Substitutions in a Minibinder Designed Against Glutaredoxin-2

The target is mitochondrial glutaredoxin-2, a small enzyme that uses glutathione in thiol-disulfide exchange. The site lies around its Cys-Pro-Tyr-Cys motif and the neighbouring loops and helices. The binder has 86 residues, forming two helices joined by a long loop. All structures and all effects on binding described here are computed, not measured.

Target sequence: MGSQESLKKARTLIESEISKNKVQVFSKTYCPYCKMAKDALKAAGIDYNVMELDNRSDGSAIQDVLKEMTGARSVPRVFINGKCIGGGSETKALQVQGKLVQMVNAS

Starting binder sequence: SREELRELLEQLREMRRQMREARRFLRRVRENGNGVEEEDEDAEEHDSLPDIRKYLTAEEIEELIEWLRRWMRRQRRRIRRIRRRL

The two are predicted to dock like this:
């Protein structure tokens, strides 16, 4: 499933999710850094949507497109207001700095 | 299947490795009051525990260790069920 069509479908899905949700996390259920990113968002009181890529047949295609879009294939990939803020380390750093809420509320 | 079993065992082995790293880090925090050591960034993959270590409190590390234990217990139960069917 690495065809041009599967990559186009994955891109459409990603773009839909990040436009529909103020905060979107692409994740895997067993990933400790994914848990840390979610905990940082929760600690800041921020609602987020999550897509667990290990539960999807198109998960690898989604990661390939995330690499093209953001420069990184690894999970977590965290988007706020349609813009990638990075992964688990970046999300936690912003939570510690008290900047997550202001990013979510920016328009 | 036997391939499913192998994949679960490998995931379990990796999580044990990460738990050992987390426990070592926690010990340094408790002994020195600061477990943070500046580390070189290694690769484009940002999944390693050392990258996030800089920002975790001792309590957060303890919570992570317990979460890893619970996850591993669930996988060990699943492995036992698969083995009984084989």
């Amino acid at each position: 499933m690495g065809s041009q069509e599967s990559l186009k479908k994955a891109r459409t899905l990603i773009e839909s999710e990040i436009s529909k949700n103020k905060v979107q996390v692409f994740s895997k259920t067993y990933c400790p850094y994914c848990k840390m990113a979610k905990d940082a968002l929760k600690a800041a009181g921020i609602d987020y949507n999550v897509m667990e890529l290990d539960n999807r047949s198109d998960g690898s295609a989604i990661q390939d497109v995330l690499k093209e879009m953001t420069g990184a294939r690894s999970v977590p990939r965290v988007f706020i207001n349609g813009k990638c803020i990075g992964g688990g380390s970046e999300t936690k750093a912003l939570q510690v700095q008290g900047k997550l809420v202001q990013m979510v509320n920016a328009s | 299947s036997r391939e499913e079993l192998r994949e679960l065992l490998e995931q379990l082995r990796e999580m044990r490795r990460q738990m050992r790293e987390a426990r070592r880090f926690l010990r340094r925090v408790r002994e020195n009051g600061n477990g943070v050591e500046e580390e070189d960034e290694d690769a484009e993959e940002h999944d390693s525990l050392p990258d996030i270590r800089k920002y975790l409190t001792a309590e957060e590390i303890e919570e992570l260790i317990e979460w890893l234990r619970r996850w591993m217990r669930r996988q060990r139960r699943r492995i036992r069920r698969i083995r009984r069917r084989l």

In the starting model, binder M15 rests on target P32, and binder W67 and W71 gather around target Y30. The binder's loop runs over target Y33 and M36, while binder E60 forms a salt bridge with target K92. Every substitution below is in the binder.

With M15S, the first step, the modelled complex seems more loosely bound than the start. Methionine in the first helix lies against target P32, whereas the serine variant yields no reliable binding arrangement. A short, polar side chain probably cannot replace that nonpolar contact. M15 is retained.

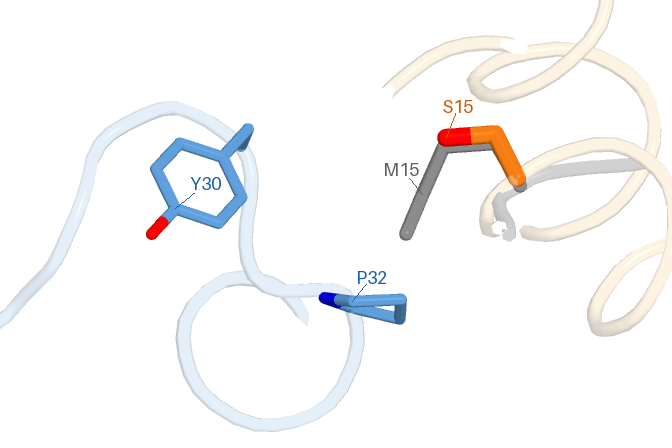
M15S laid onto the earlier pose near target Y30 and P32, with the old side chain gray, the new one orange and target residues blue. The close-ups each come from a single predicted structure, whose polar contacts are dashed; the description keeps to bonds found in a majority of the models.

A22F appears, in the prediction, to improve binding to the target. Alanine at this first-helix position has no consistent contact, but phenylalanine reaches target P32 and Y33. Aromatic rings stack well against proline and tyrosine, which plausibly outweighs the loss of the backbone hydrogen bonds from binder S48 and L49 to target Y33. This variant becomes the best design so far.

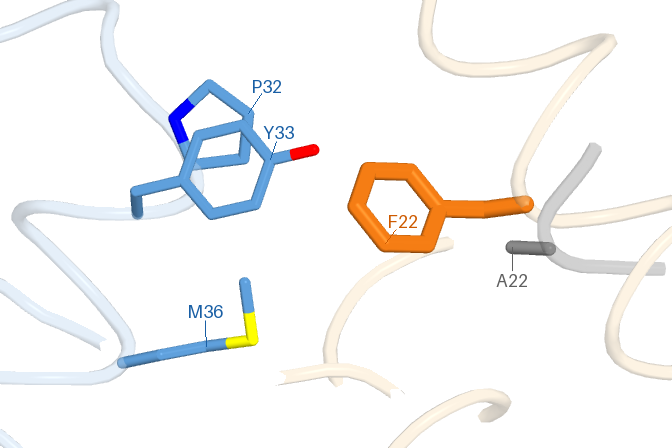
A22F with target P32, Y33 and M36.

With the best design so far as the baseline, P50K leaves predicted affinity about level. The loop proline lies against target E90 and hydrogen-bonds through its backbone to target S89. Lysine keeps neither contact and finds no lasting salt bridge, so these interactions seem dispensable here. The substitution is not kept.

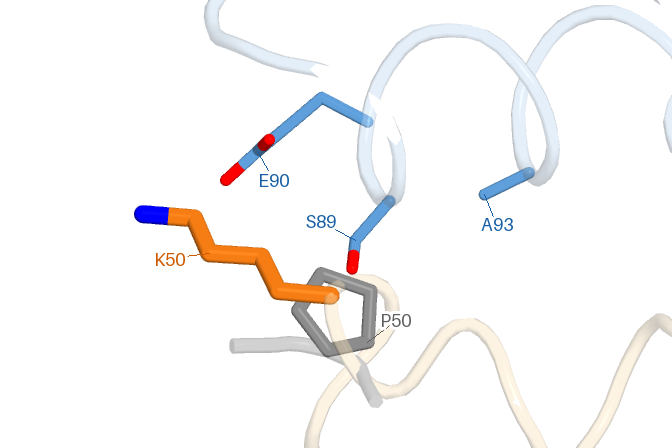
P50K with target S89, E90 and A93.

The next step evaluates F25E, and this binder is predicted to bind about as strongly as the best design so far. Neither residue holds a contact with the target from this part of the first helix, which may explain why so different a side chain is tolerated. F25 stays.

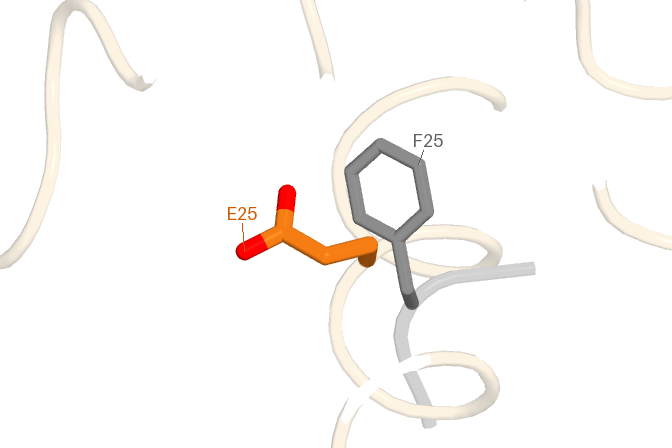
F25E, with no target residue near enough to be drawn.

Relative to the best design so far, M15R, S48P and Q75Y together make a better predicted binder. Methionine 15 touches target Y30 and P32, and arginine keeps only Y30. In the loop, P48 grazes target S89, and in the second helix, Y75 meets target Y30, where neither old residue had a stable contact. Binder M19 also gains target Y30 and binder W71 gains target T29, while binder Q11 leaves Y30. Fuller enclosure of that tyrosine may be the benefit, although no single substitution can be credited. All three are carried forward.

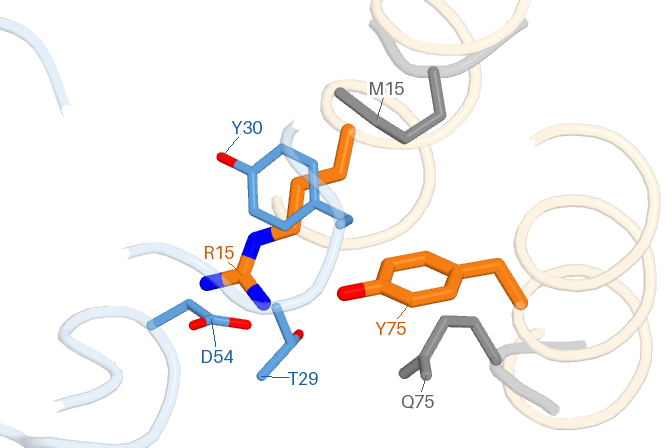
M15R and Q75Y with target T29, Y30 and D54, the old binder laid onto the new pose.

The variant with E10D, R23Q and D51N is computed to be about as able to bind the target as the best design so far. Positions 10 and 23 in the first helix and 51 in the loop have no persistent contact before or after. Binder L49 gains target S89 without evident benefit, and the set is dropped.

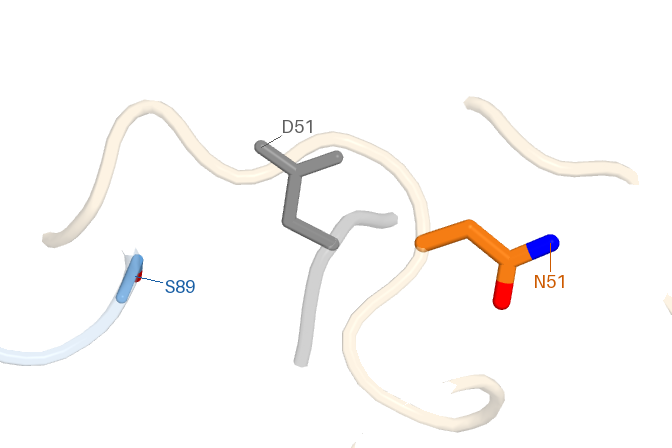
D51N with target S89.

With E44D and E60Q, the modelled complex seems more tightly bound. In the loop, D44 lightly brushes target K67, R73 and S74, where glutamate made no regular contact. In the second helix, Q60 gives up the salt bridge to target K92 and only skims it. Elsewhere, binder Q18 gains a hydrogen bond to target Y30, and binder L49 settles against target M36. The weak direct contacts do not explain the gain well, and a small resettling of the interface may contribute. Both substitutions enter the best design so far.

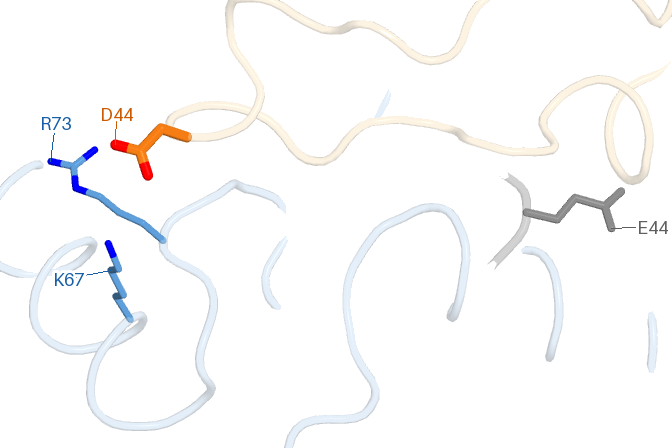
E44D with target K67 and R73, the old binder laid onto the new pose.

F25L, A43D and L64A together appear to impair predicted binding severely. Beforehand, binder F25 and the loop's A43 make only glancing contact with target Y33 and S74, respectively, while L64 in the second helix lies along target K35. The variant has no dependable placement on the target. Trimming leucine to alanine could remove support for the lysine's hydrocarbon stem, but the other changes may matter too. None is kept.

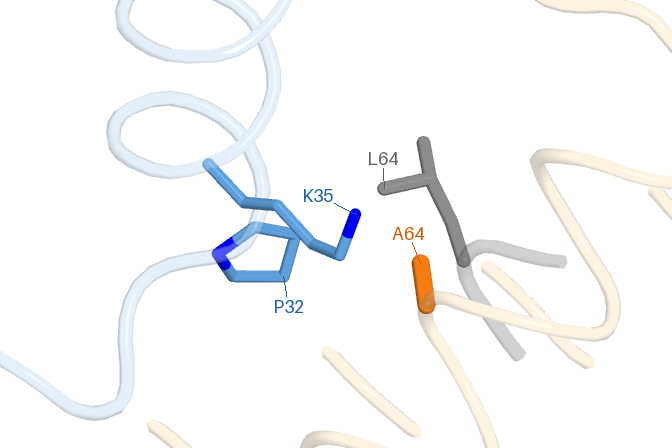
L64A with target P32 and K35.

Against the same baseline, the loop substitutions P50D and L56I lower predicted affinity. Aspartate loses proline's slight contact with target S89, and isoleucine only grazes target M36, which leucine sat against. Binder I52 gains M36, but binder E45 loses its salt bridge to target R73 and its backbone bond to target V75, and binder H46 leaves target Y30. Either the new charge or isoleucine's branching near the backbone might unsettle the loop. The pair is discarded.

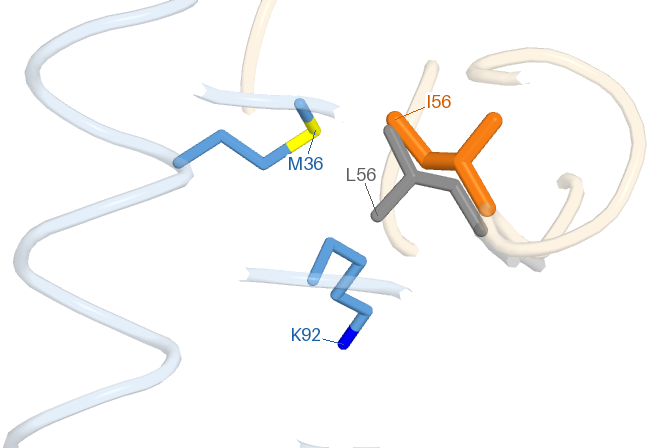
L56I with target M36 and K92.

The next step evaluates R15Q with F22L, and this binder is predicted to bind far more weakly than the best design so far. By this stage, R15 lies against target Y30 and D54 and hydrogen-bonds to the D54 backbone, while F22 spans target Y30, P32 and Y33. No credible pose emerges for the variant. Glutamine lacks arginine's reach and charge, and leucine lacks a flat ring, so either loss could be responsible. R15 and F22 remain.

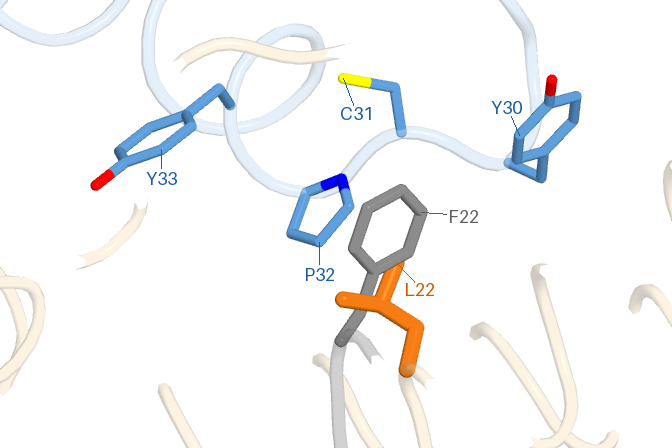
F22L with target Y30, C31, P32 and Y33.

Relative to the best design so far, D47F makes a poorer predicted binder. Although close to the like-charged target E90, this loop aspartate forms a salt bridge with target R77 and hydrogen bonds to the backbones of target V75 and G88. Phenylalanine instead lies on target P32 and Y33. Binder D44 takes over from E45 at target R73, and binder E45 and Y75 replace Q18 and H46 at target Y30. The new ring contacts apparently cannot compensate for the lost polar anchoring, and D47 is retained.

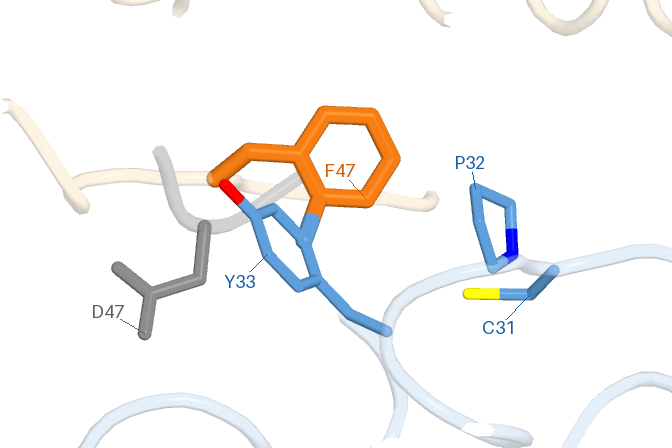
D47F with target C31, P32 and Y33, the old binder laid onto the new pose.

The variant with H46F and W67H is expected to remain about as able to bind the target. In the loop, F46 keeps histidine's contacts with target Y30, C31, Y33 and V75 and adds K28. In the second helix, H67 keeps target K35 and hydrogen-bonds to the target T29 backbone, but loses tryptophan's cover of Y30, C31 and P32. Binder F22 and L64 pick up target C31 and P32, respectively, perhaps compensating, while binder E63 nears the like-charged target D39. Neither substitution is adopted.

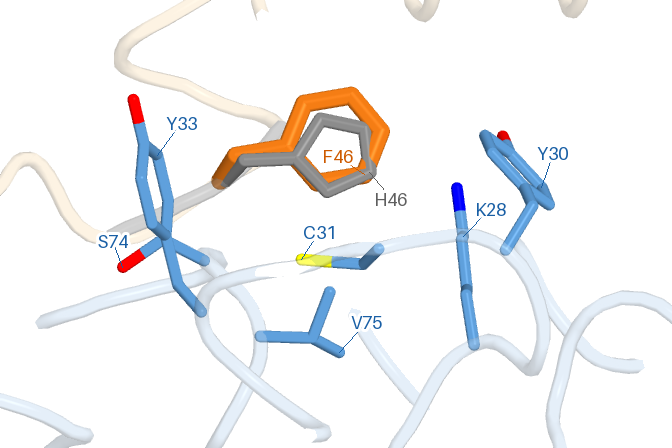
H46F with target K28, Y30, C31, Y33, S74 and V75.

With R16L, A43E and H46F, the modelled complex seems about as tightly bound as the best design so far. Position 16 in the first helix stays clear of the target, and E43, like alanine, just brushes target S74. F46 again adds target K28, and binder F22 again reaches target C31. Both steps containing H46F suggest that either ring can fill this position. The design is left unchanged.

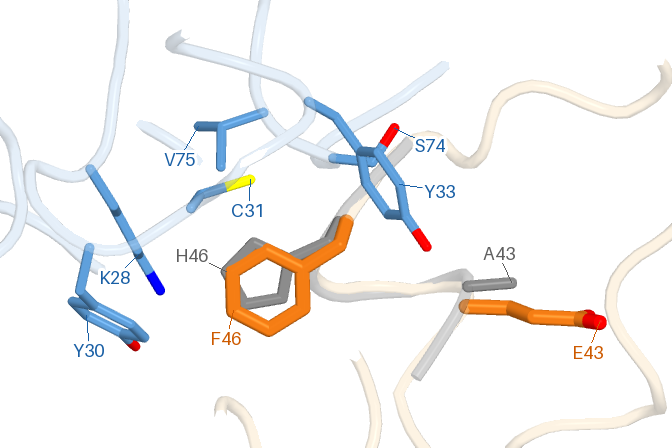
H46F and A43E with target K28, Y30, C31, Y33, S74 and V75.

D44W with P48M appears to impair predicted binding. Tryptophan loses aspartate's light contacts with target K67, R73 and S74. Methionine reaches target Y33 but gives up the backbone hydrogen bond that P48 now makes to target S89. The loop may prefer an acid beside the basic patch, the rigidity of proline, or both. These substitutions are set aside.

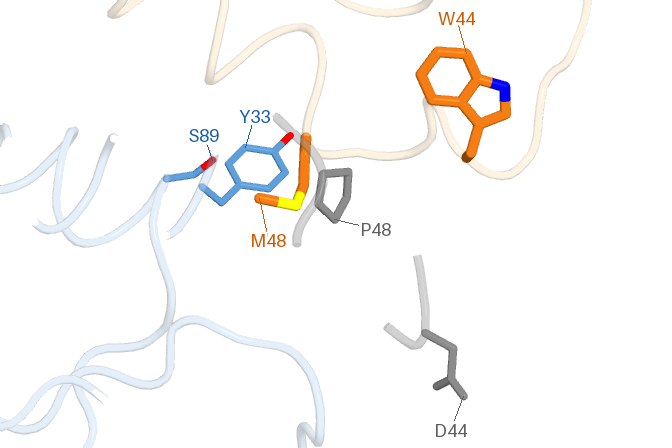
D44W and P48M with target Y33 and S89, the old binder laid onto the new pose.

Taking the best design so far as the baseline, Q18L, E45R and D47N lower predicted affinity. Q18 in the first helix hydrogen-bonds to target Y30, and E45 in the loop forms salt bridges with target K28 and R73 and a backbone bond with V75. These contacts vanish, along with those of D47, and none of the replacements engages the target steadily. The pose shifts, and binder H46 leaves target Y30, C31 and Y33, although binder Y75 regains Y30. Removing negative charge opposite basic residues is a likely contributor. The set is not kept.

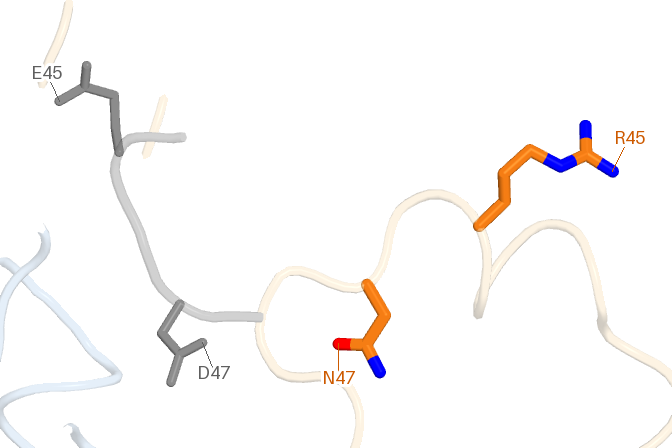
D47N and E45R, the old binder laid onto the new pose, with no target residue near enough to be drawn.

The next step evaluates L26I with L56F, and this binder is predicted to bind far more weakly than the best design so far. L26 in the first helix rests on target P32, and L56 on target M36, but the variant cannot be placed with confidence. Since all these side chains are hydrophobic, shape probably matters, although the two effects cannot be separated. Both leucines stay.

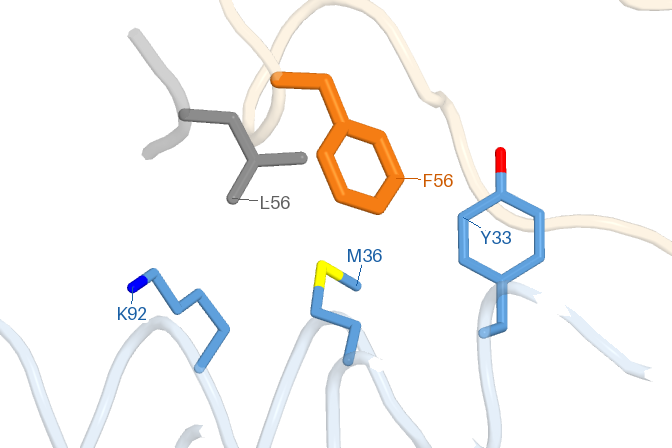
L56F with target Y33, M36 and K92.

Relative to the best design so far, Q18N with E45R makes a poorer predicted binder. The shorter asparagine misses the hydrogen bond to target Y30, and arginine again loses glutamate's links to target K28, R73 and V75. Binder Y75 gains target Y30, but binder H46 leaves it, and binder D47 loses its backbone bond to target V75. Charge repulsion may displace the loop, though both variants containing E45R also alter Q18. The pair is not adopted.

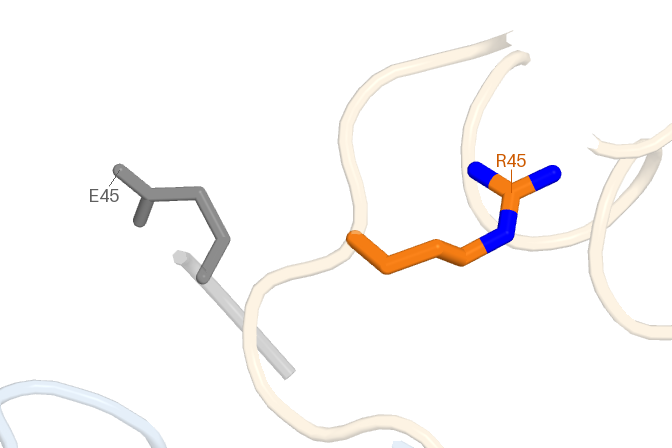
E45R, the old binder laid onto the new pose, with no target residue near enough to be drawn.

The best design overall therefore carries M15R, A22F, E44D, S48P, E60Q and Q75Y. It is predicted to bind far better than the start, with a confidently modelled interface.

Final binder sequence: SREELRELLEQLRERRRQMREFRRFLRRVRENGNGVEEEDEDADEHDPLPDIRKYLTAEQIEELIEWLRRWMRRYRRRIRRIRRRL

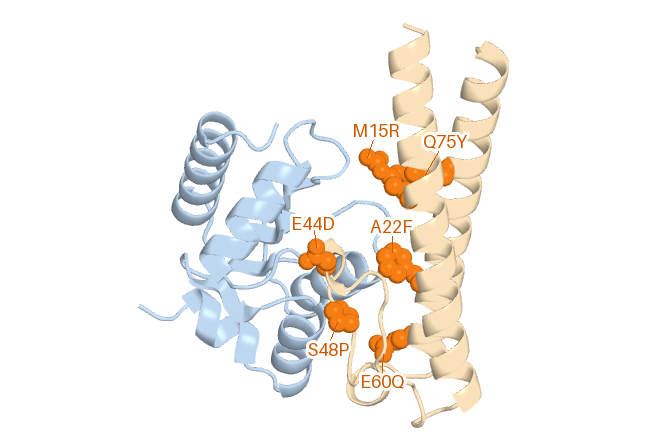
The final complex, with the target pale blue, the binder pale orange and side chains that differ from the start shown as orange spheres.

The predictions favor a binder that surrounds target Y30, P32 and Y33 with rings and long side chains. Aromatic F22 has the most direct support, with binder R15, M19, L26, W67 and W71 lining the same ridge and Q18 supplying a hydrogen bond. In the loop, they favor acids at binder positions 45 and 47, facing target K28, R73 and R77, with histidine or phenylalanine between them and backbone bonds to target V75. Binder L49 and L56 cover target M36, L64 lies along target K35, and Y55 meets target K92 and A93, while a salt bridge to K92 seems unnecessary.

The predictions argue against a small polar residue at binder position 15 and a bulky hydrophobic one at 47. With less certainty, because the substitutions came in groups, they also disfavor positive charge at 45, replacing Q18 or F22, changing D44 and P48 together, and reshaping the leucines at 26, 56 and 64.